The target, a putative cro-like protein from Lactobacillaceae, had the sequence: MKKEINLALIRERRLKRGFSNEDMAKSLGLASSDKYFRREHGIYKFQASELPALSKKLGIPLEKFFI

The starting binder, a nanobody, had the sequence: QVQLVESGGGLVQAGDSLRLSCAASGRTSSDYVMGWFRQALGKEREFVAVIERISGKTYYTDSVKGRFTISRDNAKNTVYLQMNSLKPEDTAVYYCARKDLPPPSGGVPYNEPWYWGQGTQVTVSS

Backbone model:
């Protein structure tokens, strides 16, 4: 069974820390803010390689990303 | 339940313009993203454009930037897609979509679903 990433938690923490979609895209090595937007809203999936940077940027342990 | 009703599709010539509308009804939400995806015959549904209700920020797929403009009328819970300089490759069923953005709670983590309309056909002939 495939675990689902908690996108609401990611959005809540990003807003709490005051980061823009552009800030997040830069941290994950994404070309533009809309690439990050698509991930945060489930249009695209976060890649496994992006999760460590996401964890560091938001201060969320990797295991806490999953529902 | 959220109900999304699209209108404005049709058959046009390359270079023409069309304006799609999507009205939302049913469950209210203080904030959401709403916009358009499209699906061409034999292809996967792809993201086209969305707008966030409160901030008004817009996001577009690369192939439509500069040609398509999404806008909103928050009083009517309606979004519009102005499609200019249409090309045959824009031919698709266009689906309205909405995803609610709950206020920060620090509480129960869960993902809001995307709600979908039934679609409106846009056909662009050469």
């Amino acid at each position: 069974m495939k675990k689902e990433i908690n996108l609401a938690l990611i959005r809540e923490r990003r807003l709490k820390r005051g980061f823009s979609n552009e800030d997040m895209a830069k941290s994950l090595g994404l070309a533009s803010s809309d690439k990050y937007f698509r991930r945060e809203h489930g249009i695209y999936k976060f890649q496994a390689s992006e999760l460590p940077a996401l964890s560091k940027k938001l201060g969320i342990p990797l295991e806490k990303f999953f529902i | 339940q959220v109900q999304l009703v699209e209108s404005g599709g049709g058959l046009v010539q390359a270079g023409d313009s069309l304006r799609l509308s999507c009205a939302a009804s049913g469950r209210t939400s203080s904030d959401y993203v709403m916009g358009w995806f499209r699906q061409a015959l034999g292809k996967e549904r792809e993201f086209v454009a969305v707008i966030e209700r409160i901030s008004g920020k817009t996001y577009y797929t690369d192939s439509v930037k500069g040609r398509f403009t999404i806008s909103r009328d928050n009083a009517k819970n309606t979004v519009y897609l102005q499609m200019n300089s249409l090309k045959p490759e824009d031919t698709a069923v266009y689906y309205c979509a909405r995803k609610d953005l709950p206020p920060p709670s620090g509480g129960v983590p869960y993902n809001e679903p995307w709600y979908w309309g039934q679609g409106t056909q846009v056909t662009v002939s050469s």

The site comprised the target's Ile5 to Glu12 stretch, Asn21, a helix bearing Asp34, Phe37, Arg38 and His41, and the loop residue Ile43. Numbering is sequential along each chain and follows no antibody scheme. All structures and binding outcomes were predictions, with no affinity measurements behind them. Each variant was built on the incumbent, the best design up to that point.

Once Lys99→Ser, Ser105→Asn and Trp114→Glu were introduced into CDR3, the predicted interaction weakened greatly. Lys99 and Trp114 had hydrogen-bonded to target His41, and the backbone of Ser105 to target Glu12. The variant could not be placed reliably, and no single swap could be blamed.

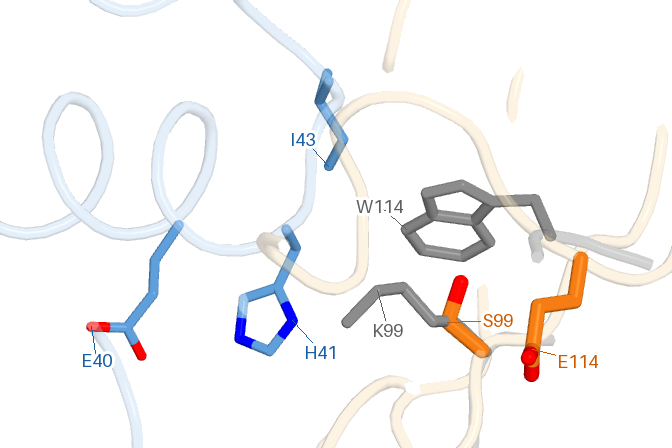
Trp114→Glu and Lys99→Ser are overlaid on the earlier pose near target Glu40, His41 and Ile43, with old side chains gray, new ones orange and target residues blue. Only one of the repeated predictions is pictured each time, with dashes for its possible hydrogen bonds; the description keeps to bonds found in a majority of the models.

The Glu52→Gln variant was expected to bind on par with the incumbent. Both CDR2 side chains only grazed target Arg11, and the swap was not kept.

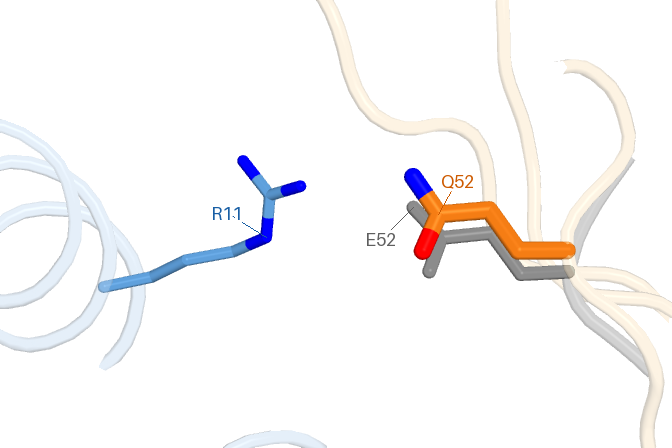
Glu52→Gln is shown with target Arg11.

With Arg53→Trp, Gly106→Ser and Pro109→Val in place, the modelled binder roughly matched the incumbent, which stayed. Position 106 lost its backbone hydrogen bond to target Glu12. Perhaps in compensation, binder Pro102 made one to target Arg11, and binder Pro104 settled against target Leu15.

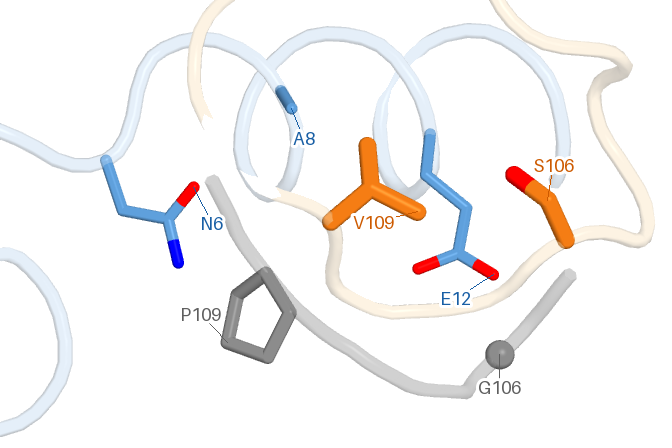
Pro109→Val and Gly106→Ser are shown with target Asn6, Ala8 and Glu12.

Computed against the incumbent, Ser105→Tyr was about neutral for binding and was set aside. The backbone hydrogen bond to target Glu12 faded to a glancing contact, suggesting that it had contributed little.

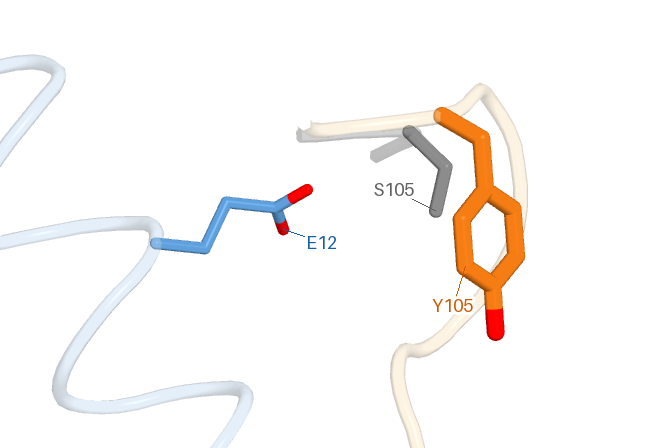
Ser105→Tyr is shown with target Glu12.

Once Glu52→Asp, Pro109→Trp and Tyr110→Ser were introduced, predicted binding weakened. The tryptophan lay against target Ala8, Leu9 and Glu12, and binder Asp31 paired with target Arg11, but binder Lys99 lost its hydrogen bond to target His41. These mixed changes did not readily explain the decline.

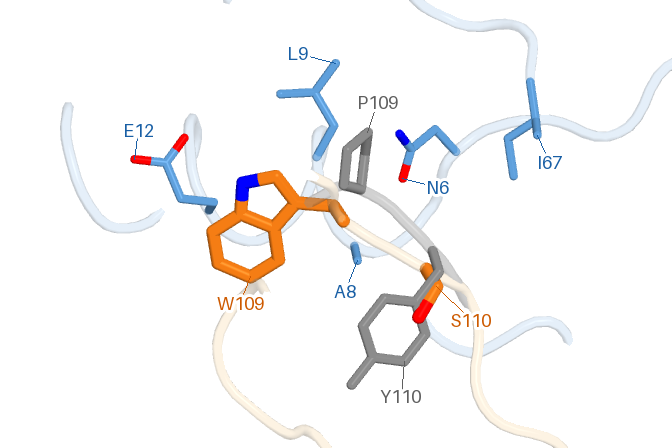
Pro109→Trp and Tyr110→Ser are shown with target Ala8, Leu9 and Glu12.

The Trp114→Leu variant was expected to bind far more weakly than the incumbent and had no dependable pose. Tryptophan had hydrogen-bonded to the backbone of target His41 while resting on Ile43. Leucine lacks both the broad ring and its NH donor, so hydrophobicity alone was apparently insufficient.

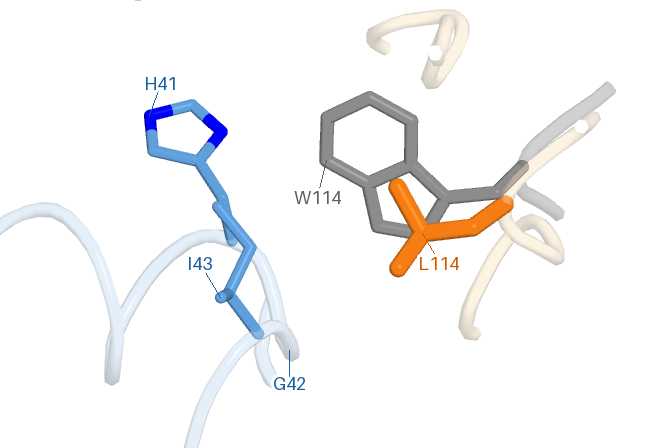
Trp114→Leu is shown with target His41, Gly42 and Ile43.

With Ser30→Glu, Arg53→Trp and Leu101→Tyr in place, the binder was predicted to outperform the incumbent, and all three swaps were carried forward. Positions 30 and 53 made no lasting contact. Leu101 had leaned on target Arg11 alone, whereas tyrosine also reached Ala8 and His41 and hydrogen-bonded to His41 and the Glu40 backbone. Binder Asp31 gained a salt bridge to target Arg11, while binder Lys99 lost its hydrogen bond. The swaps came together, so this comparison could not apportion credit.

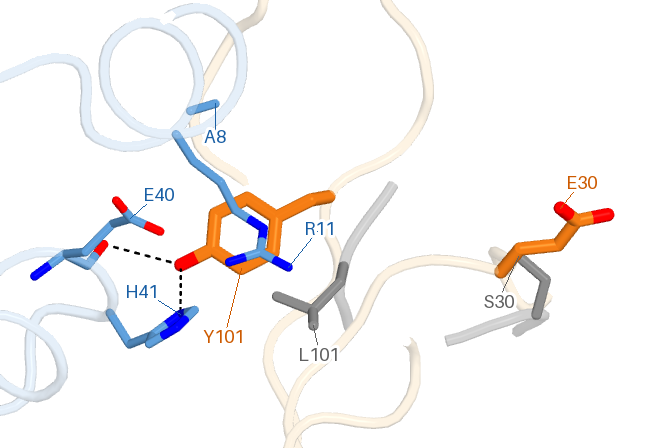
Leu101→Tyr and Ser30→Glu are shown with target Ala8, Arg11, Glu40 and His41.

Computed against the new incumbent, Asp31→Lys in CDR1 was strongly negative for binding. The salt bridge to target Arg11 vanished, as expected when an acid gives way to a second positive charge. Binder Tyr101 also lost its hold on target Ala8 and Glu40.

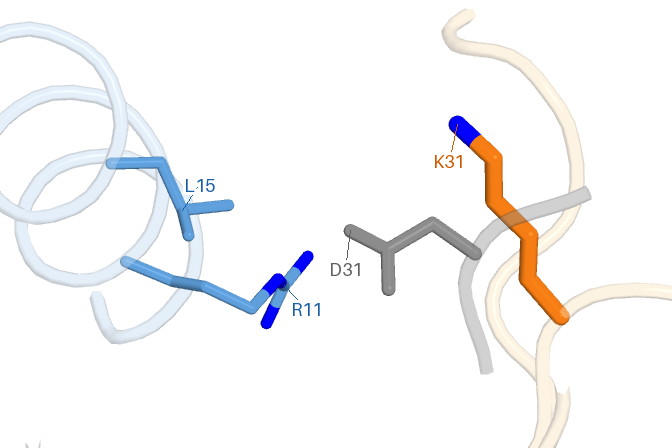
Asp31→Lys is shown with target Arg11 and Leu15.

Once Ile54→Val, Tyr59→His and Asn111→Leu were introduced, the modelled interaction weakened. Asn111 had hydrogen-bonded to the target backbone at Ile5, Leu7 and Ala8, where leucine could offer only packing. Position 59 shifted its hydrogen bond from target Asn21 to Asp34, and a salt bridge the incumbent had acquired between binder Glu52 and target Arg11 disappeared. Any of these could have contributed.

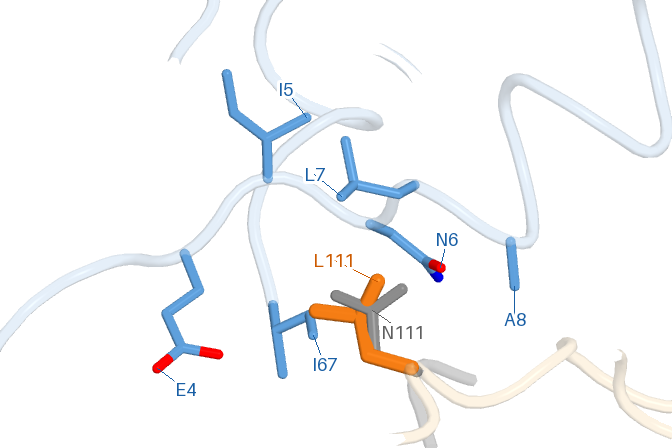
Asn111→Leu is shown with target Glu4 through Ala8 and Ile67.

The Tyr59→Val variant was expected to bind far more strongly than the incumbent and replaced it. This CDR2 position gave up its hydrogen bond to target Asn21 but stayed against Asp34 and Phe37. Binder Lys57 now formed a salt bridge with target Asp34 and lay against Phe37, while binder Val50 reached target Ile43. The smaller side chain probably let its neighbors fit the helix more closely.

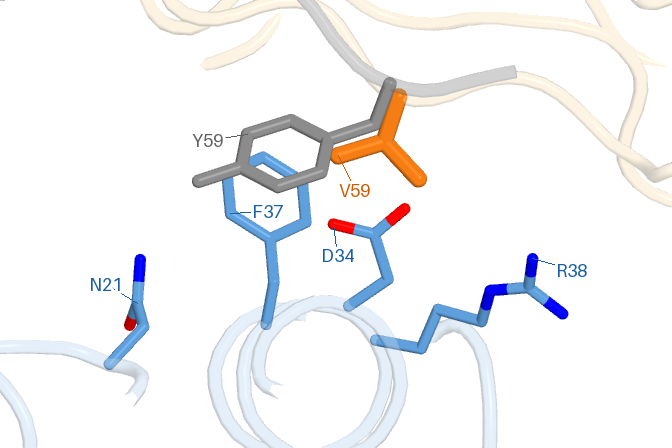
Tyr59→Val is shown with target Asn21, Asp34, Phe37 and Arg38.

With Asp31→His, Val50→Tyr and Pro109→Ile in place, the modelled binder fell far short of the incumbent, and its placement was uncertain. The swaps removed an acidic partner of target Arg11, added bulk beside target Phe37 and Ile43, and replaced a proline now nestled against target Ala8, Leu9 and Glu12. Their effects could not be separated.

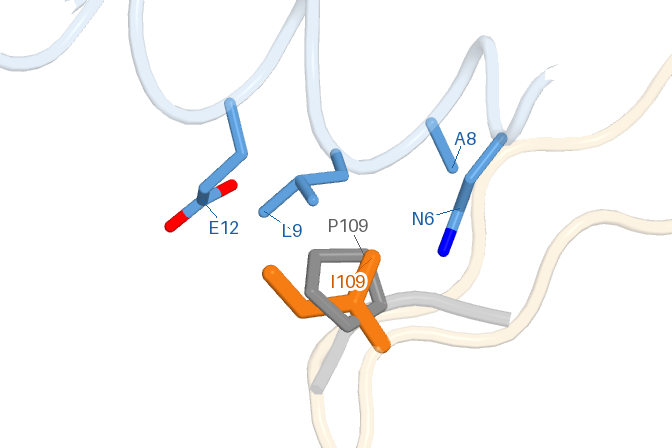
Pro109→Ile is shown with target Asn6, Ala8, Leu9 and Glu12.

Computed against the incumbent, the reversion Tyr101→Leu was negative for binding. Leucine still met target Arg11 and His41 but lost Ala8 and the hydrogen bonds to Glu40 and His41. This isolated a contribution from tyrosine, plausibly through its reach and its hydroxyl.

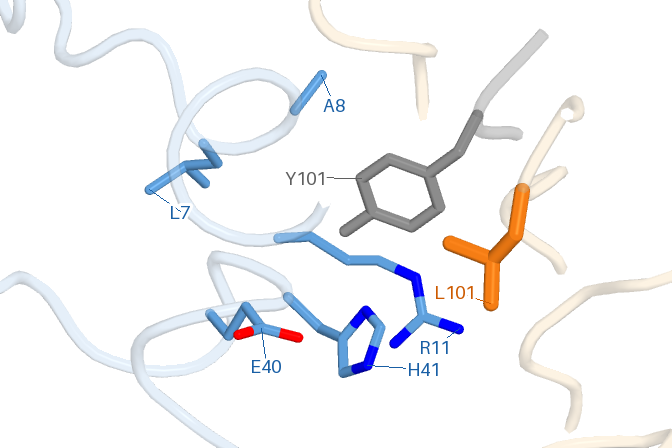
Tyr101→Leu is shown with target Ala8, Arg11, Glu40 and His41.

Once Glu52→Gly, Ile54→Leu and Trp114→Glu were introduced, predicted binding weakened sharply, leaving no trustworthy pose. Glycine could not reproduce the salt bridge to target Arg11, nor glutamate the ring packing against target His41 and Ile43. Given the earlier result at 114, losing tryptophan may have been enough.

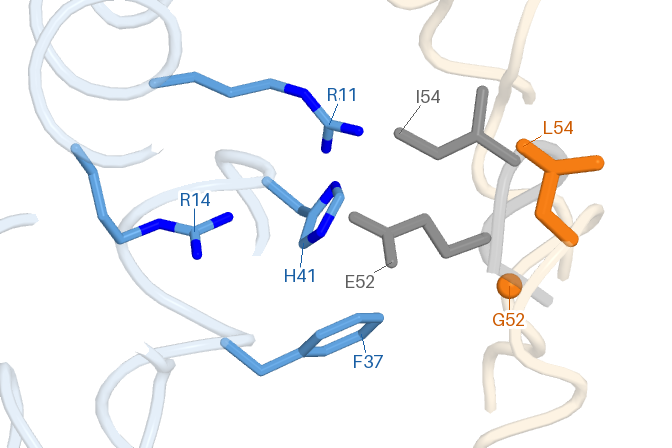
Glu52→Gly and Ile54→Leu are shown with target Arg11, Phe37 and His41.

The variant combining Asp31→Gln, Val50→Ile and Tyr101→His was expected to bind far more weakly than the incumbent. Glutamine reduced the salt bridge with target Arg11 to a hydrogen bond, histidine missed target Ala8 and Glu40, and isoleucine kept valine's partners. Binder Trp114, though unchanged, lost its contacts, suggesting a wider disturbance.

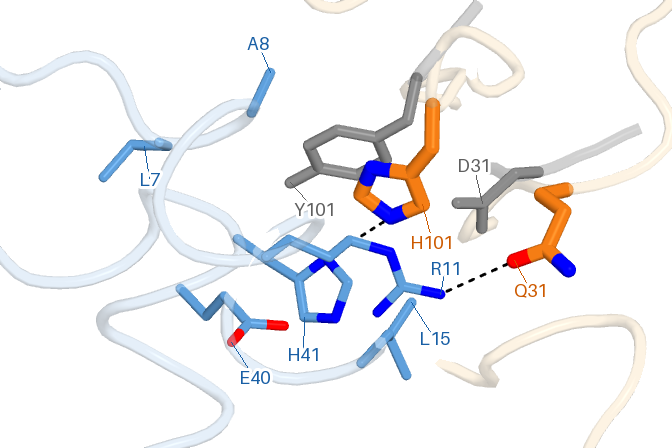
Tyr101→His and Asp31→Gln are shown with target Ala8, Arg11, Glu40 and His41.

With Tyr101→Asp, Asn111→Ile and Trp114→Gln in place, the binder was predicted to underperform the incumbent by a wide margin. No reliable complex emerged, perhaps because CDR3 had lost both aromatic rings at target His41 along with the amide that held the target's N-terminal backbone.

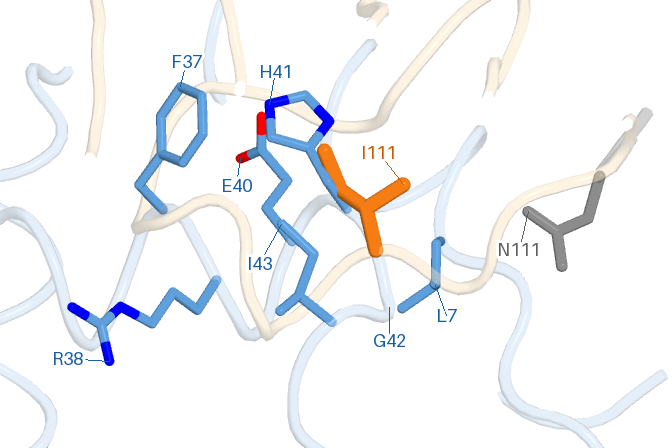
Asn111→Ile is overlaid on the earlier pose, with target Leu7, Phe37, His41 and Ile43.

Computed against the incumbent, Asp31→Asn, Glu52→Met and Tyr110→Asn together were strongly negative for binding. Position 110 remained peripheral, but both salt bridges to target Arg11 were gone, and binder Tyr101 and Trp114 lost some contacts. Since asparagine nearly matches aspartate in shape, the lost pairing at 31 probably reflected charge.

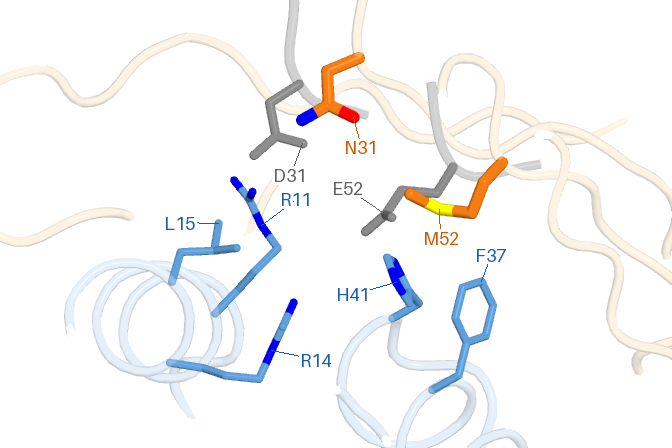
Glu52→Met and Asp31→Asn are shown with target Arg11, Phe37 and His41.

Once Tyr101→Gly was introduced, the computed interaction weakened greatly. The position lost all steady contact, and binder Trp114 let go of target His41. Leucine had cost less, which suggested that bulk here mattered alongside hydrogen bonding.

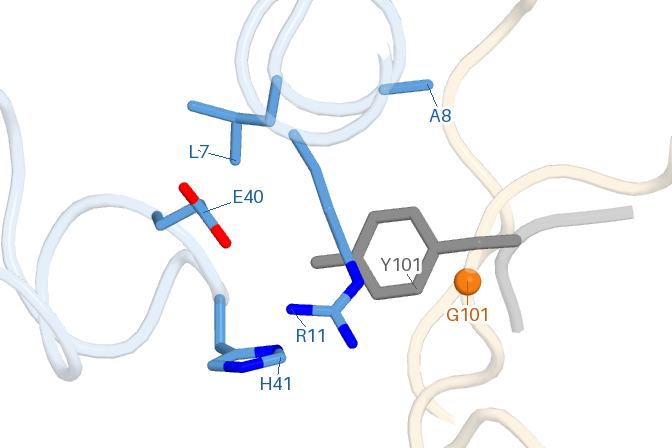
Tyr101→Gly is shown with target Ala8, Arg11, Glu40 and His41.

The Asn111→Thr variant was expected to bind more weakly than the incumbent. Asparagine had hydrogen-bonded to target Glu4 and the backbone of Ile5 and Ala8 while lying against Asn6 and Leu7. Threonine kept only the Ile5 bond, and binder Pro109 lost much of its contact. A short hydroxyl side chain apparently could not span the same partners as the amide.

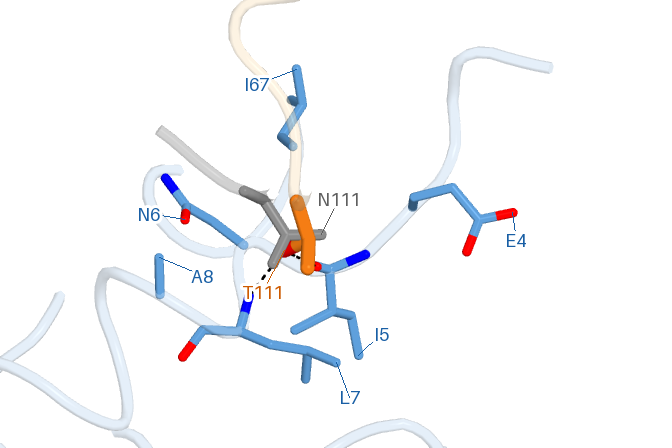
Asn111→Thr is shown with target Glu4 through Ala8 and Ile67.

The best design carried Ser30→Glu, Arg53→Trp, Tyr59→Val and Leu101→Tyr, had a confidently modelled interface, and was predicted to bind far better than the start. Its sequence was: QVQLVESGGGLVQAGDSLRLSCAASGRTSEDYVMGWFRQALGKEREFVAVIEWISGKTVYTDSVKGRFTISRDNAKNTVYLQMNSLKPEDTAVYYCARKDYPPPSGGVPYNEPWYWGQGTQVTVSS

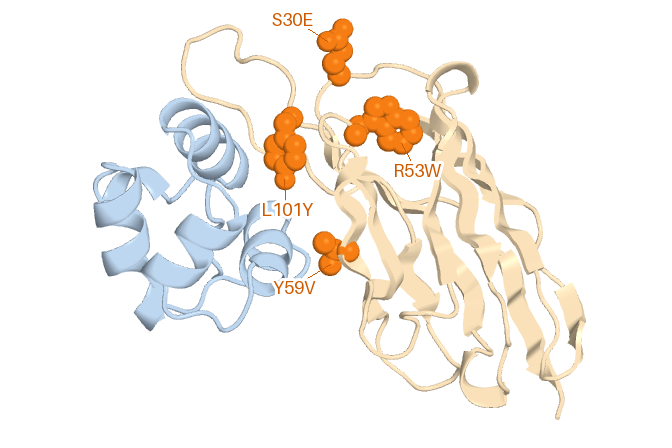
The final complex is shown with the target pale blue, the binder pale orange and the changed side chains as orange spheres.

Overall, the predictions favored a binder that met target His41 with aromatic side chains able to hydrogen-bond, Tyr101 and Trp114, and held the target's N-terminal backbone with the amide of Asn111. They favored acids facing target Arg11, with firmer evidence at binder position 31 than at 52, where glutamine was tolerated before the salt bridge formed. At binder position 59 they preferred a compact valine, which appeared to let Lys57 pair with target Asp34. They disfavored a positive charge at 31, smaller or nonaromatic residues at 101 and 114, and loss of the amide at 111.